Mutations in a minibinder against shikimate kinase

The target is shikimate kinase from the Bacteroidota/Chlorobiota group.

Target sequence: MVERQNKIYLTGFMGSGKSTLAPLLANVLGYTVLDLDAEIERLNNMTISEMFRIHGESYFREKEHTILLQTKQEENIIVALGGGTITIGDNLDIIKSSGLLVYLKTTPEVILRRVKRKETRPMLHDEKGIVLTDDALRERIRALLAKREPFYSQADITIEVGDVAIAFTVDRIIKSIRKHIDE

Starting minibinder: MSEKIEALAREFFDLARAFGQERPDSETILDIKEVAREMGFSDEELKELYELPDEFFIEEEEKRQ

In silico complex, binder last:
Amino acid sequence: MVERQNKIYLTGFMGSGKSTLAPLLANVLGYTVLDLDAEIERLNNMTISEMFRIHGESYFREKEHTILLQTKQEENIIVALGGGTITIGDNLDIIKSSGLLVYLKTTPEVILRRVKRKETRPMLHDEKGIVLTDDALRERIRALLAKREPFYSQADITIEVGDVAIAFTVDRIIKSIRKHIDE
Amino acid sequence: MSEKIEALAREFFDLARAFGQERPDSETILDIKEVAREMGFSDEELKELYELPDEFFIEEEEKRQ
């Protein structure tokens, strides 16, 4: 029985296309899709926000870890990972021992380009000096990405996204996956 | 409720909607929280974030009509 090469885990920052790409990849491969956030919500009959409010973030992380362990028993599946999943505890080790980790790499510029500009909010509203501008948001996204890069860089496959049509991105990912399976 | 957290959430919710999300996922919520913490918001102010998502997300969608 083929174990690890038949499980594909997708990671990447918001705007990387995990939720869009996962079903497309699954259709090409004949795989099923598991969206980690959606599965956690389904099994616990509450939204992520409710879970944080009622039970706390650590409860969410424990549910996340449990479902990841369960994916080790699955076959022919695409798992779309949630926010920061690979940075928590031993989750990265679980994922890499179970299947192929695919990093969908994007940039702050690509992320922000897709958001229509709204009217600029007024300047700072309190004594803390907080600034909510497009430039400030860009730099905060860059900082978040930088903190996660040491984890993202451990992926088995890295695909830059947002620079070409989605069909080419799907094709590139499929070719890279099949190359790894052949080895 | 802090208007500053609402403003930050609005920016990230705009990103989420631009990428086709029907509601904020775990990454959206946790990214807002991490940015707000770096900006100096208290833990109590951060907890207010969990009260916003559905109502706030719905209101922004209605404005786009």

Structures and outcomes alike are computed, so each verdict reflects a predicted interface rather than a laboratory measurement.

1. R10K, F12K and S26Q together are predicted to be severely damaging. In the parent sequence, binder F12 on helix 1 rests against target M14 and L137, while S26 on helix 2 hydrogen bonds to target D37 and the G83 backbone. Binder R10 has no regular partner. The candidate cannot be placed reliably, so its contacts are unknown. Lysine may suit the nonpolar patch poorly, or glutamine may be too long for the serine's site.

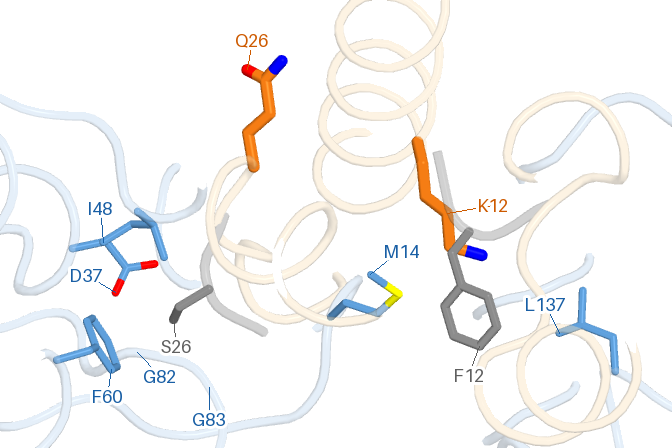
S26Q and F12K are laid onto the parent's pose, with old side chains in gray, new ones in orange, and target residues including M14, D37 and L137 in blue. These views use one predicted model apiece and draw its polar contacts as dashes; a bond that most other predictions lack is treated as absent in the text.

2. The candidate with I29L, E48K and Y50F scores below the parent sequence. Binder I29 originally lies against target S49 and F52, and Y50 on helix 3 meets target F52 and R53. Binder E48 makes no lasting contact. Two mutations therefore alter the surface facing target F52, but with the new binding geometry uncertain, neither can be singled out.

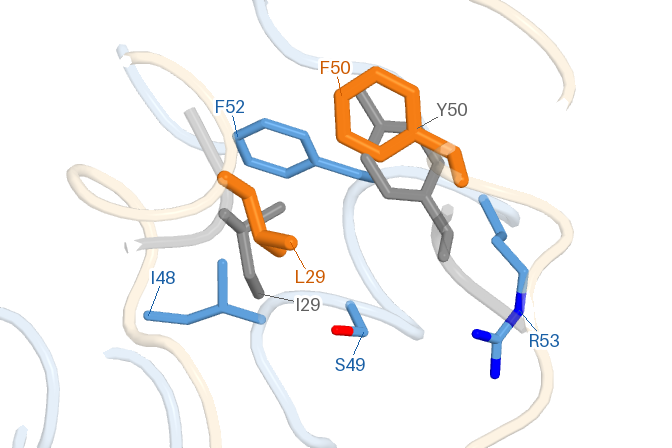
I29L and Y50F are shown with target I48, S49, F52 and R53.

3. Combining F12Y, A18I and E38Q is computed to be highly unfavorable. Tyrosine adds a hydroxyl to the ring that meets target M14 and L137, isoleucine adds bulk where alanine sits against target R114 and V115, and glutamine removes the charge that pairs with target K147. Any of these could matter, and no dependable complex emerges to distinguish them.

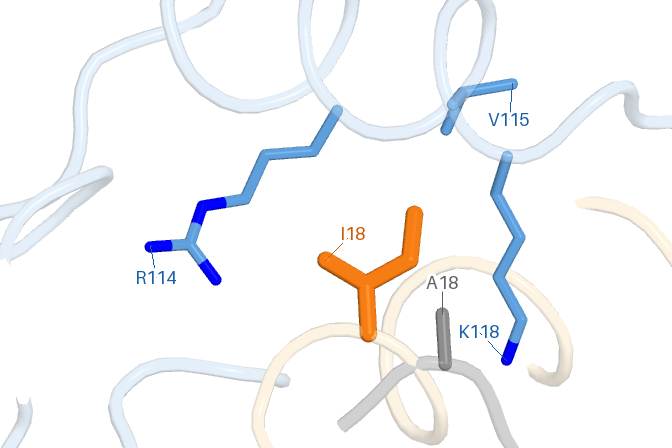
A18I appears with target R114, V115 and K118.

4. A7V, A18L and F41E are predicted to diminish binding. Binder A7 and F41 only graze target L132 and I130, respectively, and the candidate's own placement is unresolved. This is another loss with a larger residue at binder position 18, which suggests limited room beside target R114 and V115, although the accompanying mutations could also be responsible.

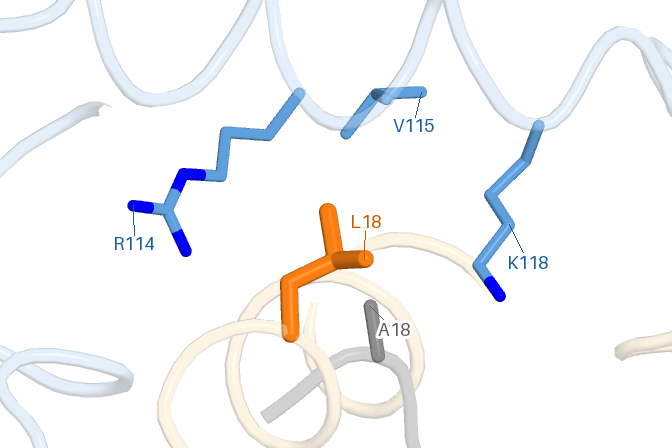
A18L is drawn with target R114, V115 and K118.

5. With S26R, D31R and V35I, the candidate scores far below the parent sequence. All three sites are on binder helix 2, where S26 bonds to target D37, D31 forms a salt bridge with target R148, and V35 leans on target R140 and L144. The new contacts cannot be established. Plausibly, one arginine overfills the serine's site while the other turns attraction to target R148 into repulsion.

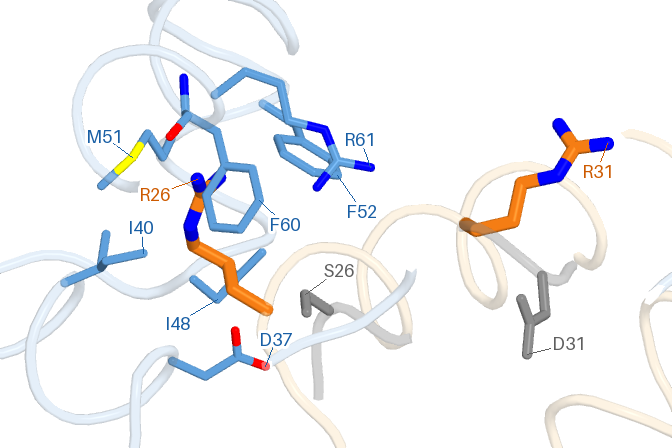
S26R and D31R are laid onto the parent's pose, with target D37, I48, F52, F60 and R61.

6. The set L15N, F19M and K33R is predicted to be damaging. Binder L15 normally sits among target M14, I111, L112 and V115, a nonpolar group that offers an asparagine amide little in return for shedding water. Binder F19 touches target G15, I111 and R114, and binder K33 pairs with target E57. Lost leucine packing is a reasonable guess, but the candidate has no trustworthy pose to confirm it.

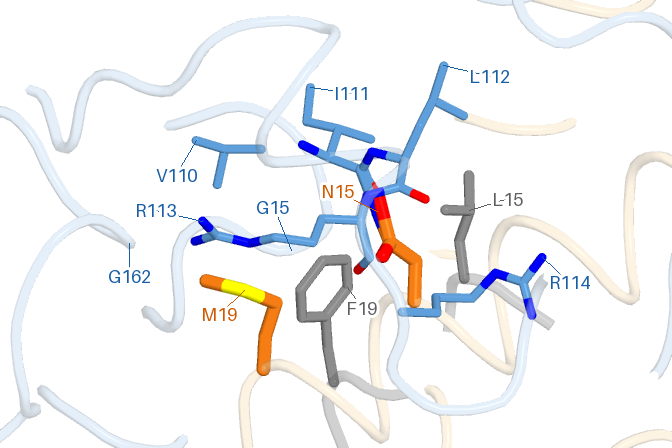
L15N and F19M are shown with target G15, I111, L112 and R114.

7. Pairing I29A with K63R is computed to be strongly unfavorable. Alanine trims a side chain that touches target S49 and F52, while binder K63, near the end of helix 3, has no consistent contact. The candidate's position on the target is uncertain, and the old contacts do not explain so large a drop.

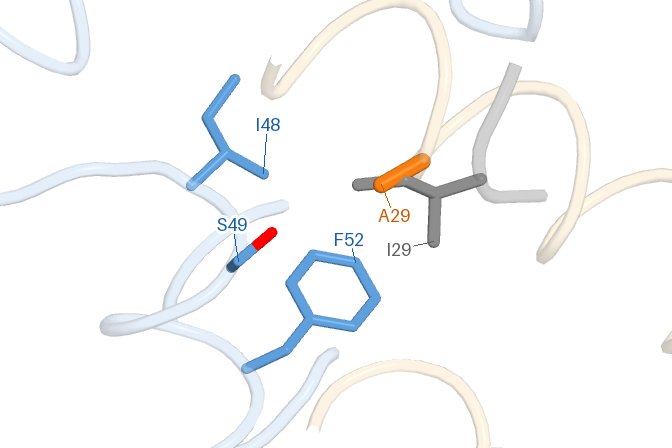
I29A is drawn with target I48, S49 and F52.

8. The F12Y, D14F and R23K candidate scores below the parent sequence, which is still the starting design. Binder position 12 again gains a hydroxyl at a nonpolar contact, and D14, which only brushes target V115, becomes a large aromatic residue. Lysine keeps the charge with which binder R23 pairs with target E41. The helix 1 mutations seem the likelier burden, though no reliable structure supports that inference.

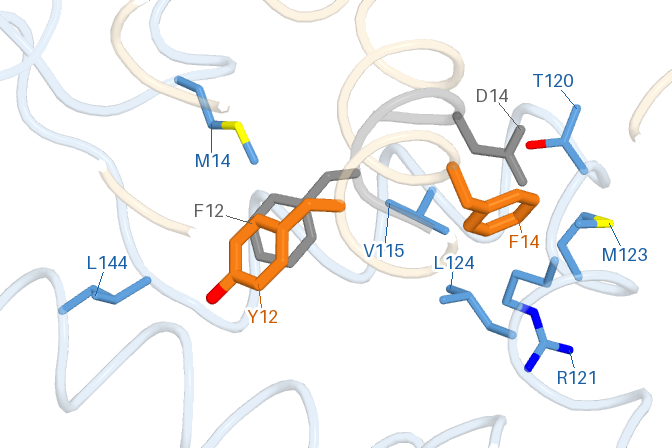
D14F and F12Y appear with target M14, V115, R121 and M123.

9. F19N, R23K and M39E are predicted to boost binding greatly, and all three enter the parent sequence. Binder N19 keeps the contacts with target G15 and R114, and replaces packing against target I111 with a hydrogen bond to its backbone. Binder E39 trades methionine's packing against target I130, L132 and R140 for a salt bridge with R140, while binder K23 preserves the bridge to target E41. Binder L8 and F12 also gain contact with target R140. Matching polar side chains to polar partners probably helps, but the credit belongs to the set.

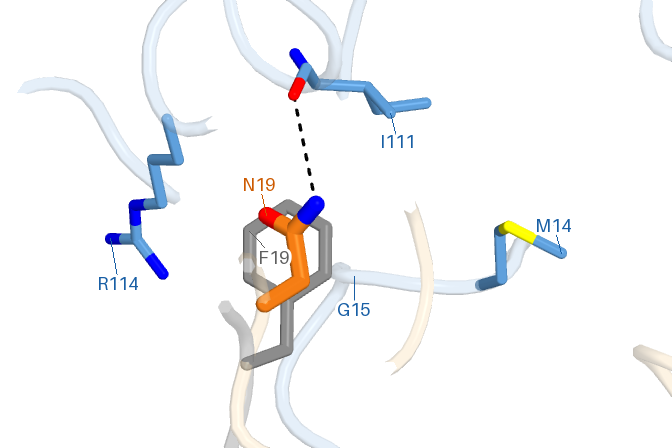
F19N is shown with target M14, G15, I111 and R114.

10. Introducing D25S, L30M and E39L is predicted to be very damaging. Binder L39 touches target I130 and R140 but cannot form the salt bridge. Binder M30 gives up leucine's packing against target F52 and E57 and only skims R61 and G83. Serine removes a negative charge near target D37, which should be harmless or helpful, so the lost bridge and packing are the more plausible costs.

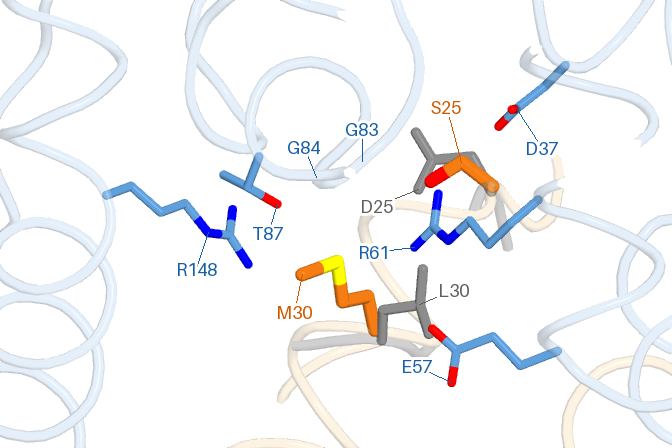
L30M and D25S are drawn with target D37, E57, R61 and G83.

11. A18G, D25S and P53I are computed to be favorable and are carried forward. Binder S25 removes the like-charge approach to target D37, now with binder L30 and E39 intact. Glycine leaves only glancing contact with target R114, V115 and K118, consistent with a preference for little bulk there. Binder position 53 has no stable contact before or after, while binder E11 gains packing against target L137 and a salt bridge with R140. Reduced repulsion and a resettled helix 1 may both contribute.

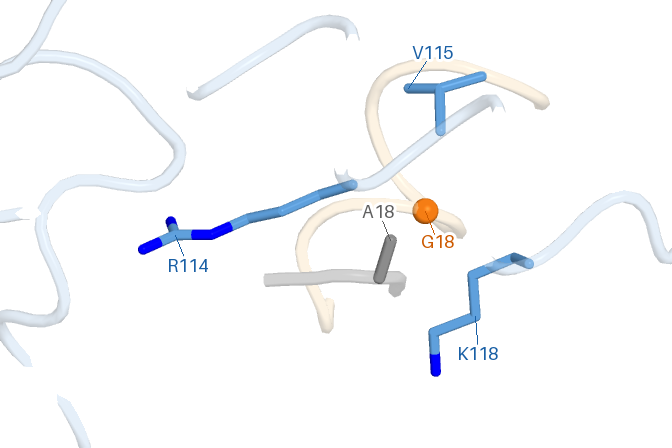
A18G appears with target R114, V115 and K118.

12. The candidate bearing E27T, D31E and K33M scores far below the new parent sequence. Binder E27 lies against target F13, M14 and G83, hydrogen bonds to the M14 backbone and pairs with R148. Threonine bonds to target K18 and the G83 backbone instead, losing the salt bridge. Binder E31 retains its own bridge to target R148, but M33 loses lysine's pairing with target E57. The bridge from binder E11 to target R140 also disappears. The new hydrogen bonds apparently cannot compensate for the missing charge pairs.

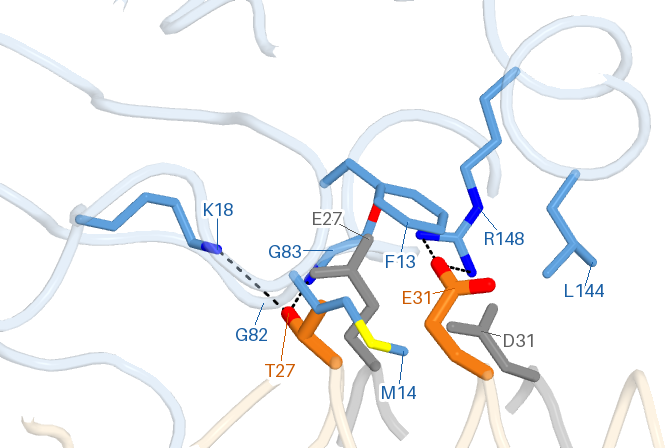
E27T and D31E are shown with target F13, M14, K18, G83 and R148.

13. F13L, L15V and E51A are predicted to diminish binding. Binder position 13 has no regular contact in either form, V15 keeps target M14 and adds V115, and A51 retains only a trace of glutamate's contact with target R53. With other contacts both gained and lost, there is no clear structural explanation. Valine's lower helix propensity is one possible cost.

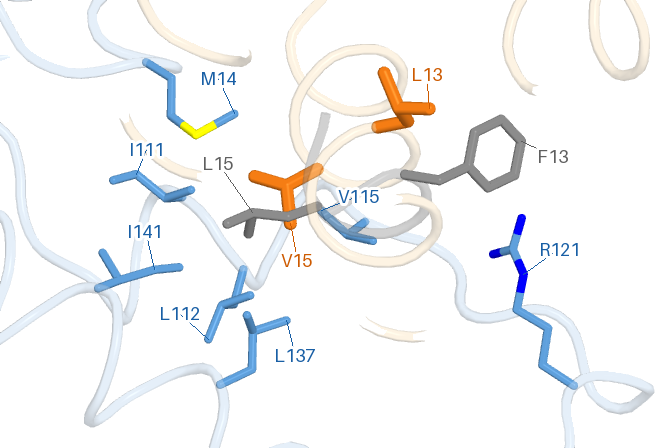
L15V and F13L are drawn with target M14, I111, V115 and L137.

14. Together, F12L, Y50L and D54E are computed to be unfavorable. Binder L12 loses the ring's contact with target R140, and L50 meets target S49 and F52 where tyrosine spans F52 and R53. Binder E54 keeps the hydrogen bond to target S49 and adds a salt bridge with R53. Elsewhere, binder S26 loses its bond to the target G83 backbone. The broad aromatic surfaces may be worth more than the added charge pair.

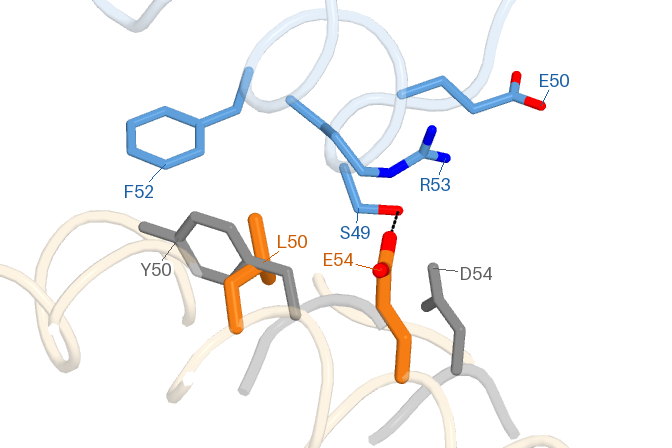
Y50L and D54E appear with target S49, E50, F52 and R53.

15. R10F, L15I and V35L are predicted to diminish binding sharply. Binder F10 exchanges a like-charge contact with target R121 for packing against T120 and I130. Binder I15 adds target V115 to its M14 contact, and binder L35 reaches target L144 as well as R140. These apparent gains do not account for the result, a reminder that more nonpolar contact need not mean a better fit.

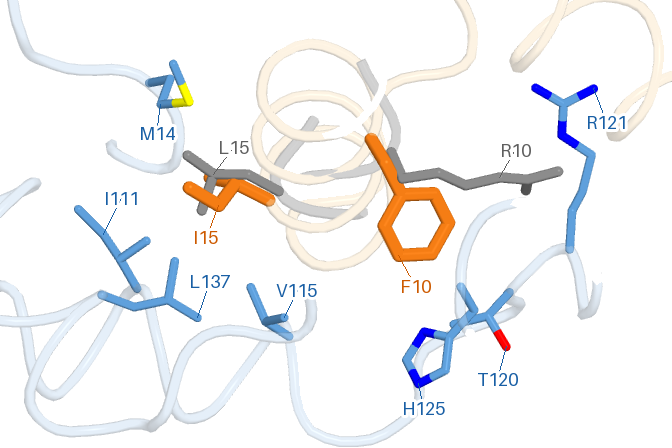
L15I and R10F are shown with target M14, V115, T120 and R121.

16. A candidate with L15V, E39G and Y50F scores far below the parent sequence. Glycine removes the carboxylate that pairs with target R140 and may loosen binder helix 2. Valine shortens the side chain facing target M14, and phenylalanine drops the hydroxyl from the ring beside target F52 and R53. No pose is dependable, though the loss echoes candidate 10, which also lacks binder E39.

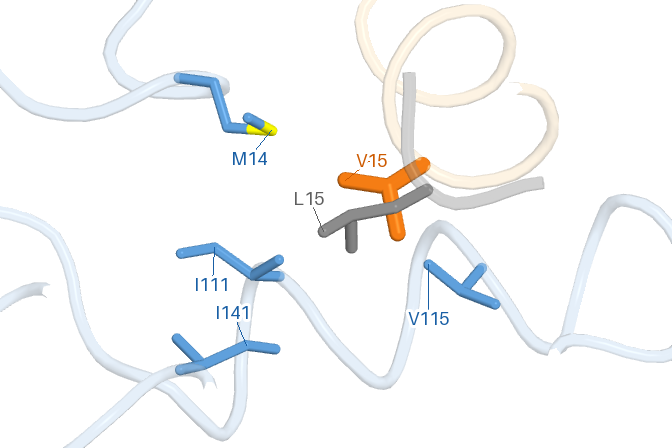
L15V is drawn with target M14, I111, V115 and I141.

17. The combination of D14S, E27L and E38M is predicted to be highly damaging. Binder L27 still touches target F13, G83 and R148, but loses both the R148 salt bridge and the bond to the M14 backbone. Binder M38 cannot pair with target K147, and the bridge from binder E39 to target R140 also lapses. Binder position 14 remains marginal. This basic stretch of the target seems to need acidic partners.

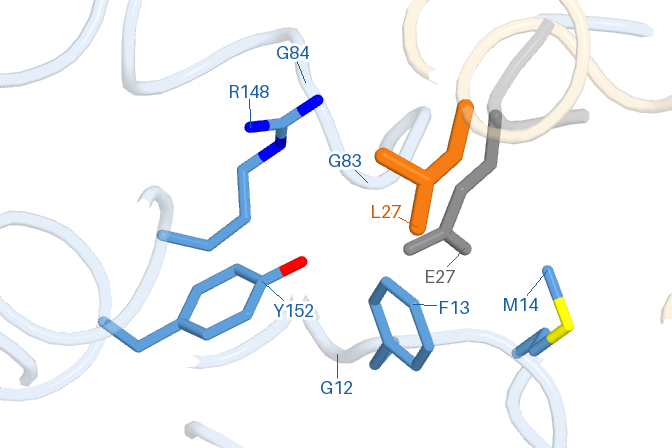
E27L appears with target F13, M14, G83 and R148.

18. K4R with I29A is predicted to be advantageous, and both are kept. Neither residue at binder position 4 engages the target consistently. Binder A29 keeps target F52 but releases I48 and S49, while binder P24 gains contact with target S49. The smaller side chain may let the neighboring loop settle closer. Since I29A is also part of the large loss in candidate 7, its effect may depend on the surrounding sequence, or the partner mutations may drive the difference.

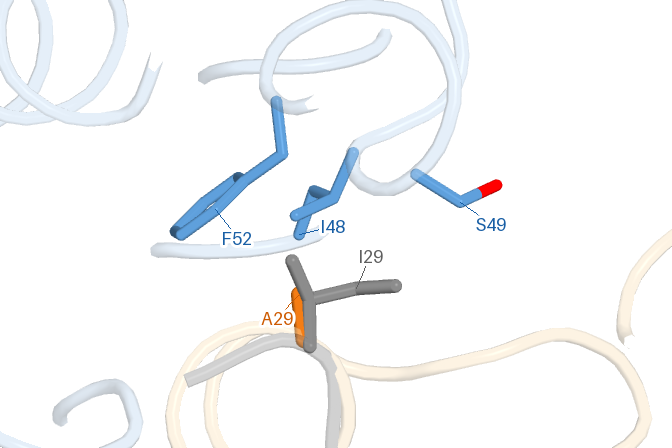
I29A is shown with target I48, S49 and F52.

Candidate 18 is the best design overall, scoring far above the start with a confidently predicted interface. It carries K4R, A18G, F19N, R23K, D25S, I29A, M39E and P53I.

Final sequence: MSERIEALAREFFDLARGNGQEKPSSETALDIKEVAREEGFSDEELKELYELIDEFFIEEEEKRQ

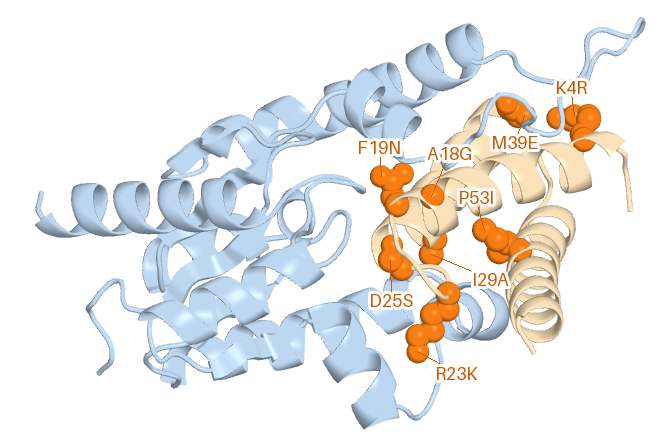
The whole final complex shows the target in pale blue and the binder in pale orange, with side chains that differ from the start as orange spheres.

Because every candidate combines mutations, preferences at single positions are inferences. The predictions chiefly favor an acidic face on binder helix 2: E27, D31 and E34 pair with target R148, E38 with target K147, and E39, joined by E11 from helix 1, with target R140. Binder K23 and K33 supply positive charges for target E41 and E57.

They also favor compact polar residues where the target offers its backbone, with binder N19 at target I111 and binder S26 at target G83 and D37. Small, uncharged residues suit binder positions 18 and 25, and alanine suffices at 29 in the final background. Nonpolar support comes from binder L15, now against target L137 and I141, binder V35 against target R140, and binder Y50 across target F52 and R53.

The predictions disfavor sets that remove the acids at binder positions 27, 31, 38 or 39, enlarge positions 18 or 26, or replace binder F12, L15, V35 or Y50, even conservatively. Above all, they argue against trading a well-placed salt bridge for extra hydrophobic surface.